# Mutating a nanobody against a Pedobacter response regulator

A helical glutamate, wedged between a histidine and a second glutamate, stands out at this site on a response regulator transcription factor from an unclassified Pedobacter. Beside it lie a greasy helix face and a loop with exposed backbone. All structures and outcomes here come from computation, with nothing measured.

Target: MKRIFVLEKDSDILSIISLILHEEGFVVEGVKTVQELRGLLEKRKPNAILLDVISPYFEEAEFCKSLKSSKISRDIPIIVLSTNNQVKEALAKVCADDVISKPFDLNDLISSVKNQLVA

Starting nanobody: QVQLVESGGGLVQAGGSLRLSCAVSGRTSDTYAYGWFRQAPGKEREFVAGITPSRGTTYVADSAKGRFTISRDNAKNSVYLQMDSLKPEDTALYYCAAIPRDFRLSGRISDTGLYWGQGTQVTVSS

Backbone model:
């Protein structure tokens, strides 16, 4: 059973993402802050991480980059969710293995997660 | 399209219980998730609880965890919200919603793309 960590500040969005990914058979652990996500990573390794990133200049973008520089996390696929094309330009090929533009349909999220876990 | 009709709202004293029902009819899909949302006066609509279509996994918002339970009866095409230990803060218009797989998630739940019922009022007195 595959484990997905989700960083999403909006609790309603996090709940909907969690519902849909659980329906697909994933174990989902959702958090609202970078500090909480660090805590999860100290305890266990996920099969993928979803990060909602608002801006390339915010803490979440720096955290994405830091995951790729650490031996314990650099092999974990990272999917970035963002409304901001500057986030896509800044993080694609740097830390994000896929970037999903908001608004997105839930099928696109499911497909991205599955693609990262097959590869 | 899918139609959702809520019932079971009313006036209850703090500490009391209510069970909300959502009758699901019309064009349904076995891929829809279902949820209860609420909107208090002057506030944005917020998620309360949700249930997945196939596995029946449930999620309950932190404000309602341990007090509210969502369930589904496929034979009756109904979704329920059992609300126990009610507080005045739970006073709101409660909506049932269907969440399709092609719902476009943008950051506001009240946006188009969900299928909404008309709502049922819950009022919790002190």
């Amino acid at each position: 059973m595959k484990r997905i960590f989700v960083l999403e500040k909006d609790s309603d969005i996090l709940s909907i993402i969690s519902l849909i990914l659980h329906e697909e058979g994933f174990v989902v652990e959702g958090v609202k802050t970078v500090q909480e996500l660090r805590g999860l990573l100290e305890k266990r390794k996920p099969n993928a991480i979803l990060l909602d990133v608002i801006s390339p200049y915010f803490e979440e973008a720096e955290f994405c980059k830091s995951l790729k520089s650490s031996k314990i996390s650099r092999d974990i696929p990272i999917i970035v969710l963002s409304t901001n094309n500057q986030v896509k330009e800044a993080l694609a090929k740097v830390c994000a293995d896929d970037v999903i533009s908001k608004p997105f349909d839930l099928n696109d999220l499911i497909s991205s997660v599955k693609n990262q876990l097959v590869a | 399209q899918v139609q959702l009709v809520e019932s079971g709202g009313g006036l209850v004293q703090a500490g009391g219980s209510l069970r909300l029902s959502c009758a699901v009819s019309g064009r349904t899909s076995d891929t829809y998730a279902y949820g209860w949302f609420r909107q208090a006066p002057g506030k944005e609509r917020e998620f309360v609880a949700g249930i997945t279509p196939s596995r029946g996994t449930t999620y309950v918002a932190d404000s309602a965890k341990g007090r509210f339970t969502i369930s589904r009866d496929n034979a009756k095409n109904s979704v329920y919200l059992q609300m126990d230990s009610l507080k005045p803060e739970d006073t709101a218009l409660y909506y049932c919603a269907a969440i399709p797989r092609d719902f476009r998630l943008s950051g506001r739940i009240s946006d188009t793309g969900l299928y909404w019922g008309q709502g049922t009022q819950v009022t919790v007195s002190s």

Numbering is sequential along each chain, not an antibody scheme. Every mutation is in the binder, and each candidate builds on the running best.

## L105R and I109L

In CDR3, L105 nestles among target I13, I16, I17, F104 and L106, pairing backbones with F104. I109 rests on target D12. Flag on this pair: possible large loss in predicted affinity. No reliable pose emerges. I suspect the charge in a greasy pocket, though I109L may contribute.

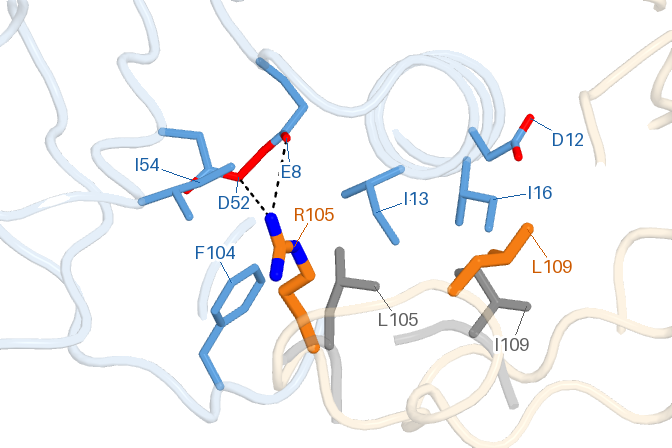
L105R and I109L near target D12, I13, I16 and F104, with old side chains gray, new ones orange and target residues blue. Here and below, any dashes link polar atoms that lie close in one sampled model; the description keeps to bonds found in a majority of the models.

## S54R, Y59S and G113D

In CDR2, S54 hydrogen-bonds to target E23, while Y59 lies across S18, L19 and H22, hydrogen-bonding to the histidine. CDR3's G113 has no stable contact. This trio, compared with the running best, is predicted to enhance affinity, and it carries forward. R54 keeps only the backbone bond, S59 grazes target S15 and L19, and D113 stays clear. Arginine may suit the acidic surroundings, but no mutation is isolated.

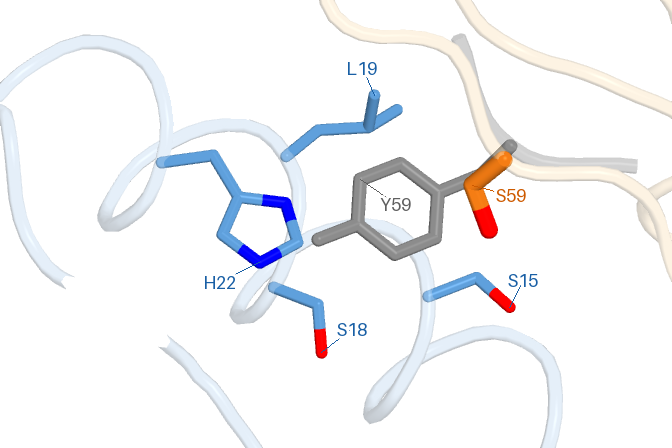
Y59S beside target S15, S18, L19 and H22.

## S59L and I99N

S59 skims target S15 and L19, and CDR3's I99 leans on I16. Predicted binding verdict: greatly worsened. The model finds no convincing pose. Leucine may crowd the helix, or asparagine may spoil a hydrophobic contact.

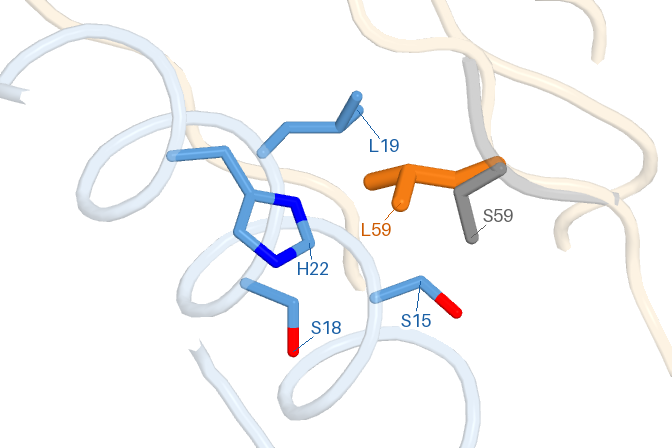
S59L overlaid on the earlier pose, near target S15, S18, L19 and H22.

## R55D, D102R and S106A

CDR2's R55 lies against target E23 and hydrogen-bonds with it through the backbone. In CDR3, D102 brushes target D105 and N107, and S106 brushes I13, K102 and P103. Here's my read on the prediction: probably a loss in affinity. R102 and A106 keep those faint contacts, while D55 puts negative charge near E23. Lost bonds and repulsion are plausible contributors.

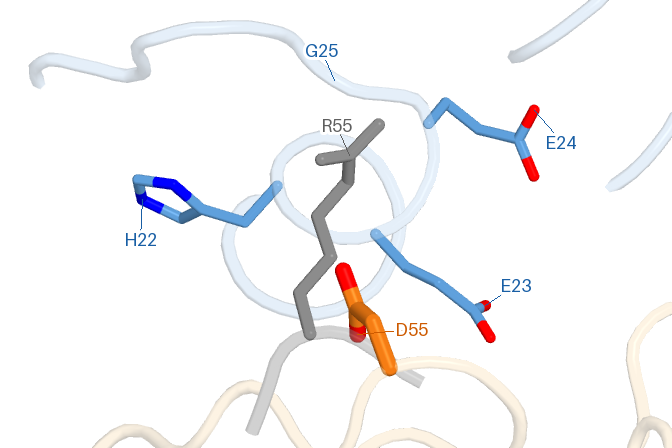
R55D beside target H22, E23, E24 and G25.

## R54S and R55G

Both arginines engage target E23. It seems this variant binds less strongly than the running best in the model. S54 regains a hydrogen bond, but G55 loses touch with the target. Removing both positive charges beside a glutamate may outweigh the regained bond.

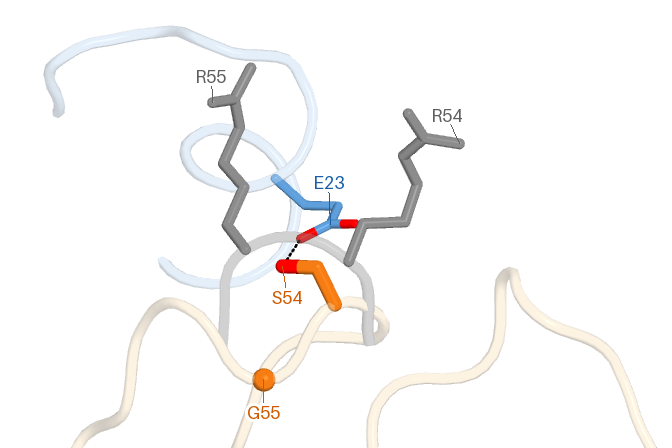
R55G and R54S at target E23, with the old binder overlaid on the new pose.

## R54K, R55Q and R104L

R54 and R55 hold target E23, while CDR3's R104 contacts P103 and F104 and bonds to P103's backbone. Flag on these: possible loss in predicted affinity. K54 and Q55 preserve the hydrogen bonds, though Q55 no longer packs against E23. L104 touches target F104 and D105, but its side chain cannot donate a hydrogen bond. Either loss could matter.

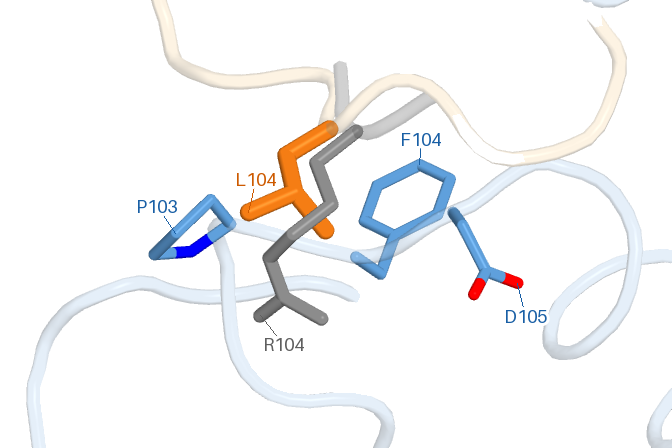
R104L against target P103, F104 and D105.

## T57V and F103L

CDR2's T57 touches target H22, and CDR3's F103 rests on target L106. The pair is predicted to enhance affinity over the running best and is kept. Both contacts persist, and L103 pairs backbones with target L106 as binder R101 loses that bond. Aliphatic side chains may fit better here, though the credit can't be divided.

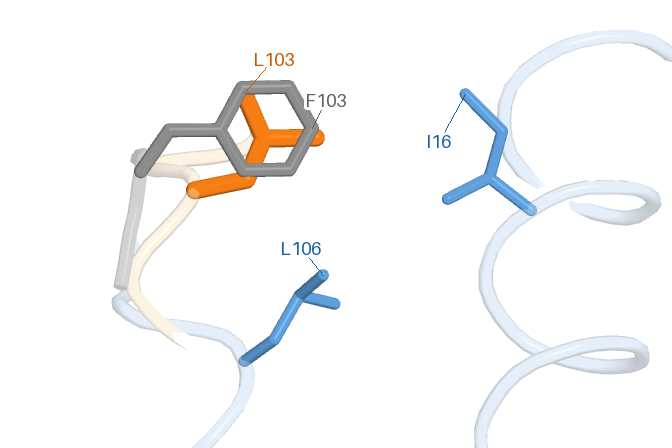
F103L near target I16 and L106.

## D30S, S59Y and G107S

CDR1's D30 has no lasting contact, S59 now rests on target L19, and CDR3's G107 skims D10, I13 and K102. Modelled binding verdict: worsened. S30 stays clear, Y59 adds target S18, and S107 grazes T83 too. Despite gains along CDR3, binder P53, R55 and R101 each lose an interaction, so tyrosine may be shifting the pose.

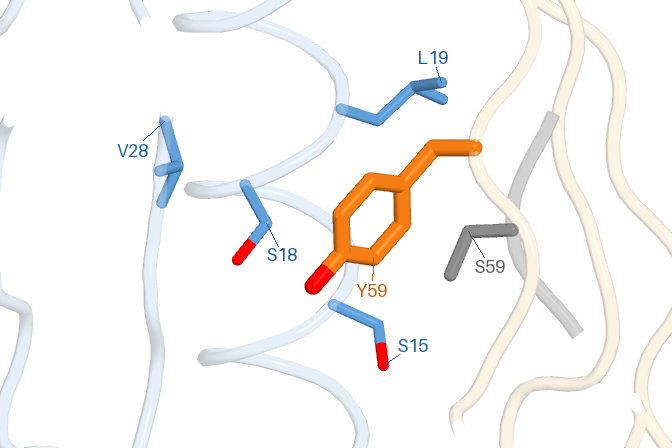
S59Y near target S15, S18, L19 and V28.

## R55K and V57K

R55 grips target E23, and V57 touches H22. My read on the computed result: probably a loss in affinity. Both lysines keep the same contacts, which leaves the drop unexplained.

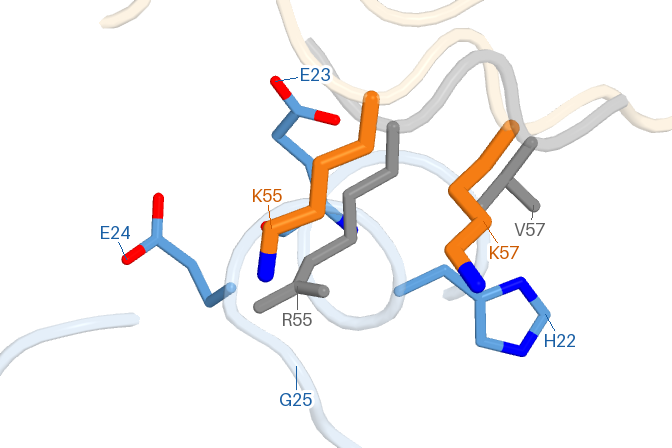
R55K and V57K by target H22, E23, E24 and G25.

## G50M, D102H and R104H

CDR2's G50 grazes target L19, D102 grazes D105 and N107, and R104 bonds to P103's backbone. This variant seems to bind far less strongly than the running best, as modelled. M50 presses against target I16 and L19, H102 remains peripheral, and H104 trades P103 for D105. Crowding by methionine or the lost bond could be responsible.

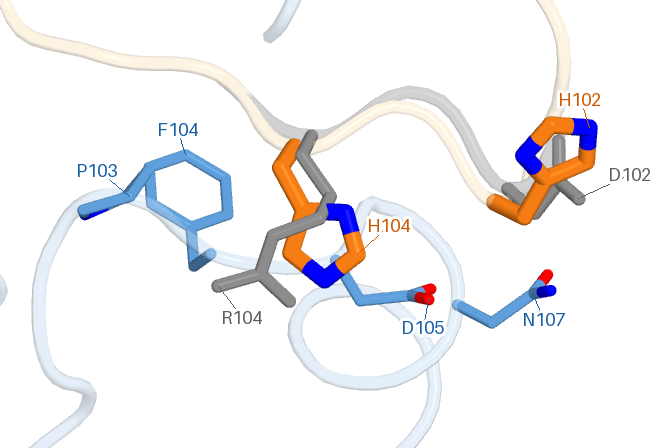
R104H and D102H near target P103, F104, D105 and N107.

## S59Y and D102T

S59 sits on target L19, and D102 skims D105 and N107. Flag on this pair: possible loss in predicted affinity. Y59 moves to target S15, S18 and H22, while T102 only brushes D105. Contacts reshuffle elsewhere, with binder L105 losing target I16. Tyrosine again accompanies a decline, suggesting bulk is unwelcome here.

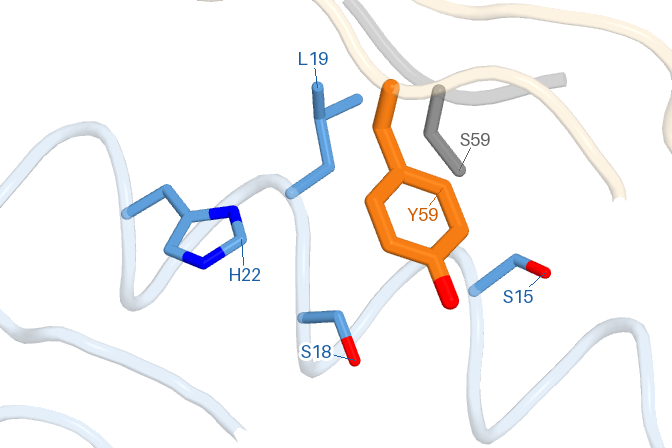
S59Y beside target S15, S18, L19 and H22.

## R55D and R104P

R55 holds target E23, and R104 bonds to P103's backbone. Compared with the running best, this pair is predicted to preserve affinity, and it isn't kept. D55 only grazes E23, and P104 touches P103 without the bond. Binder R101 gains a salt bridge to E23 and a backbone bond to target L106, which may compensate. Neither replaced arginine looks indispensable.

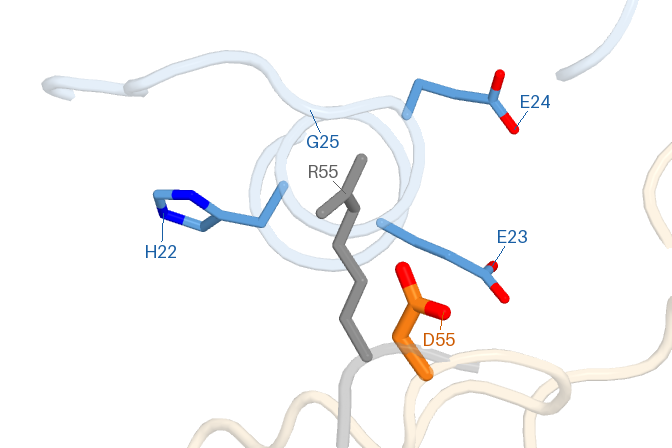
R55D near target H22, E23, E24 and G25.

## G50S and R108D

G50 skims target L19, and CDR3's R108 skims D10 and I13. Computed binding verdict: much worsened. S50 settles against L19, D108 loses contact, and binder R104 stops packing against target P103. Aspartate may be repelled by D10, or position 50 may lack room for any side chain.

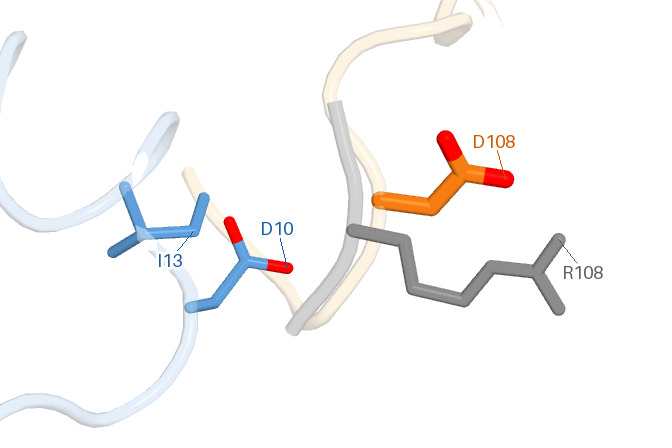
R108D near target D10 and I13.

## I99L and S106F

I99 lightly touches target I16, I20 and L106, while S106 brushes I13, K102 and P103. My read on the model: probably a loss in affinity. L99 packs against I16 and F106 against P103, so the closer contacts don't explain it.

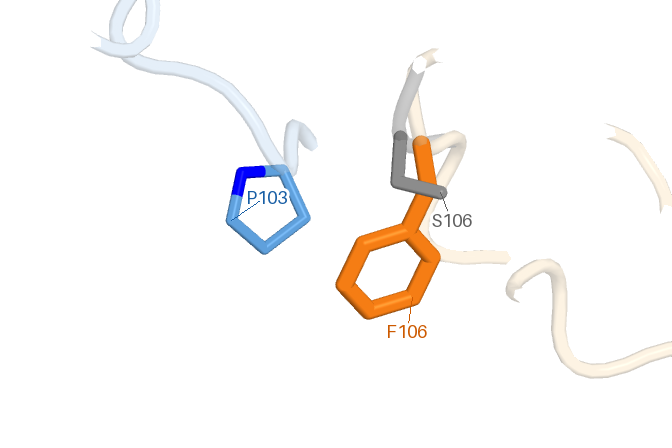
S106F beside target P103.

## P53R and I109V

CDR2's P53 touches target E23, and I109 touches D12 and I16. It seems this variant is predicted to bind about as strongly as the running best, which stays. R53 has no stable contact, and V109 swaps I16 for I13. Binder Y32 picks up target I20, E23 and E24, perhaps offsetting bonds lost by R54 and R101.

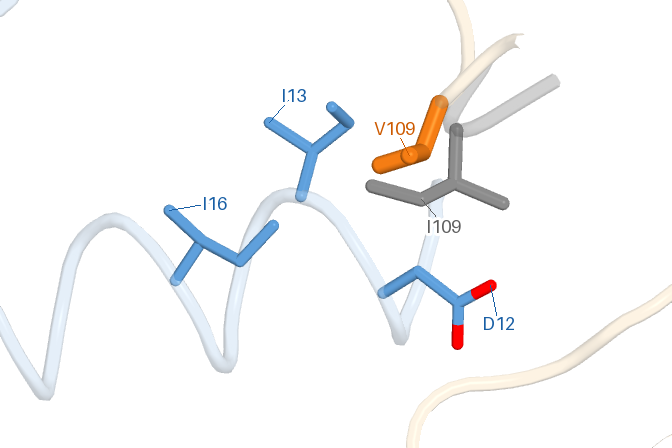
I109V near target D12, I13 and I16.

## P53W and G107T

P53 rests on target E23, and G107 skims D10, I13 and K102. Flag on this pair: possible gain in predicted affinity, so both carry forward. W53 has no stable contact, and T107 adds a faint one with target T83. Binder Y32 now lies against target I20, E23 and L106, while R54 and R101 lose bonds. The benefit may be indirect, through loop repositioning.

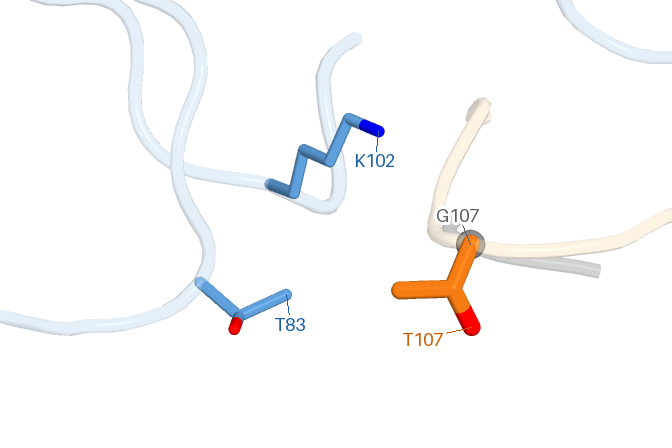
G107T near target T83 and K102.

## R54D, R55N and S106Q

R54 now only grazes target E23, R55 still grips it, and S106 touches P103 and bonds through its backbone to K102. These mutations are predicted to reduce affinity relative to the running best. D54 brings like charge near E23, N55 hydrogen-bonds to it without the backbone bonds, and Q106 keeps K102 but loses P103. Binder Y32 also loses target L106. Repulsion is one likely contributor.

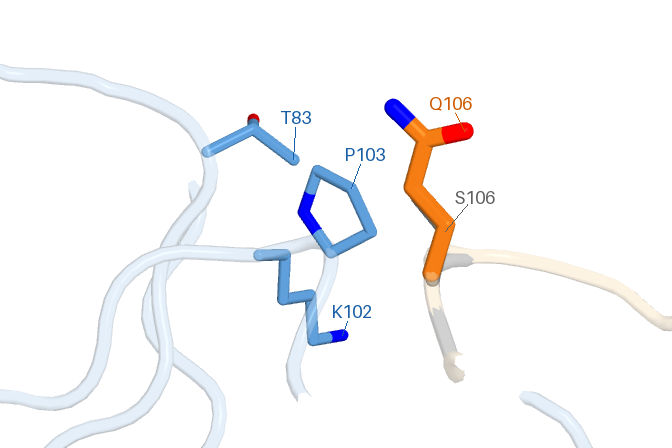
S106Q near target T83, K102 and P103.

## What this target wants

The best design carries P53W, S54R, T57V, Y59S, F103L, G107T and G113D. It has a confidently modelled interface and is predicted to bind far better than the start.

Final nanobody: QVQLVESGGGLVQAGGSLRLSCAVSGRTSDTYAYGWFRQAPGKEREFVAGITWRRGVTSVADSAKGRFTISRDNAKNSVYLQMDSLKPEDTALYYCAAIPRDLRLSTRISDTDLYWGQGTQVTVSS

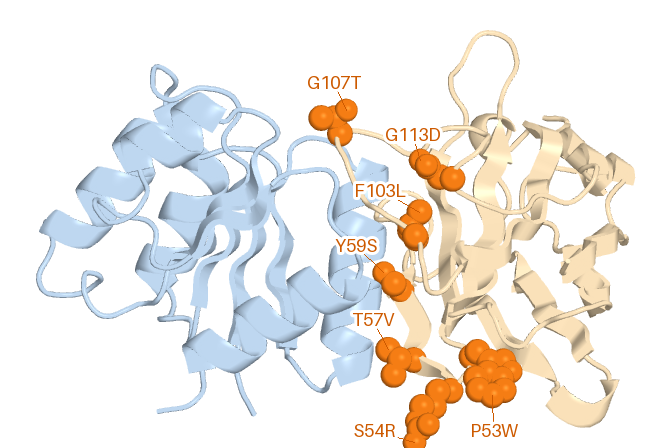
The final complex, with the target pale blue, the binder pale orange and changed side chains as orange spheres.

The predictions favor a hydrophobic CDR3 core: binder L105 against target I16, F104 and L106, supported by L103 and I109. Binder R104, L105 and S106 hydrogen-bond along the target's K102–F104 loop, and framework F47 holds target D12 and S15.

Around target E23, they favor hydrogen-bond donors at binder T52 and R55, with aromatic Y32 alongside. Compact side chains suit the helix face, with binder V57 on target H22 and S59 on L19.

In the binder, be wary of charge at 105, anything larger than glycine at 50, bulk at 59, and acids at 54, 55 or 108, although D55 is tolerated alongside P104. Every candidate combines mutations, so these preferences remain inferences.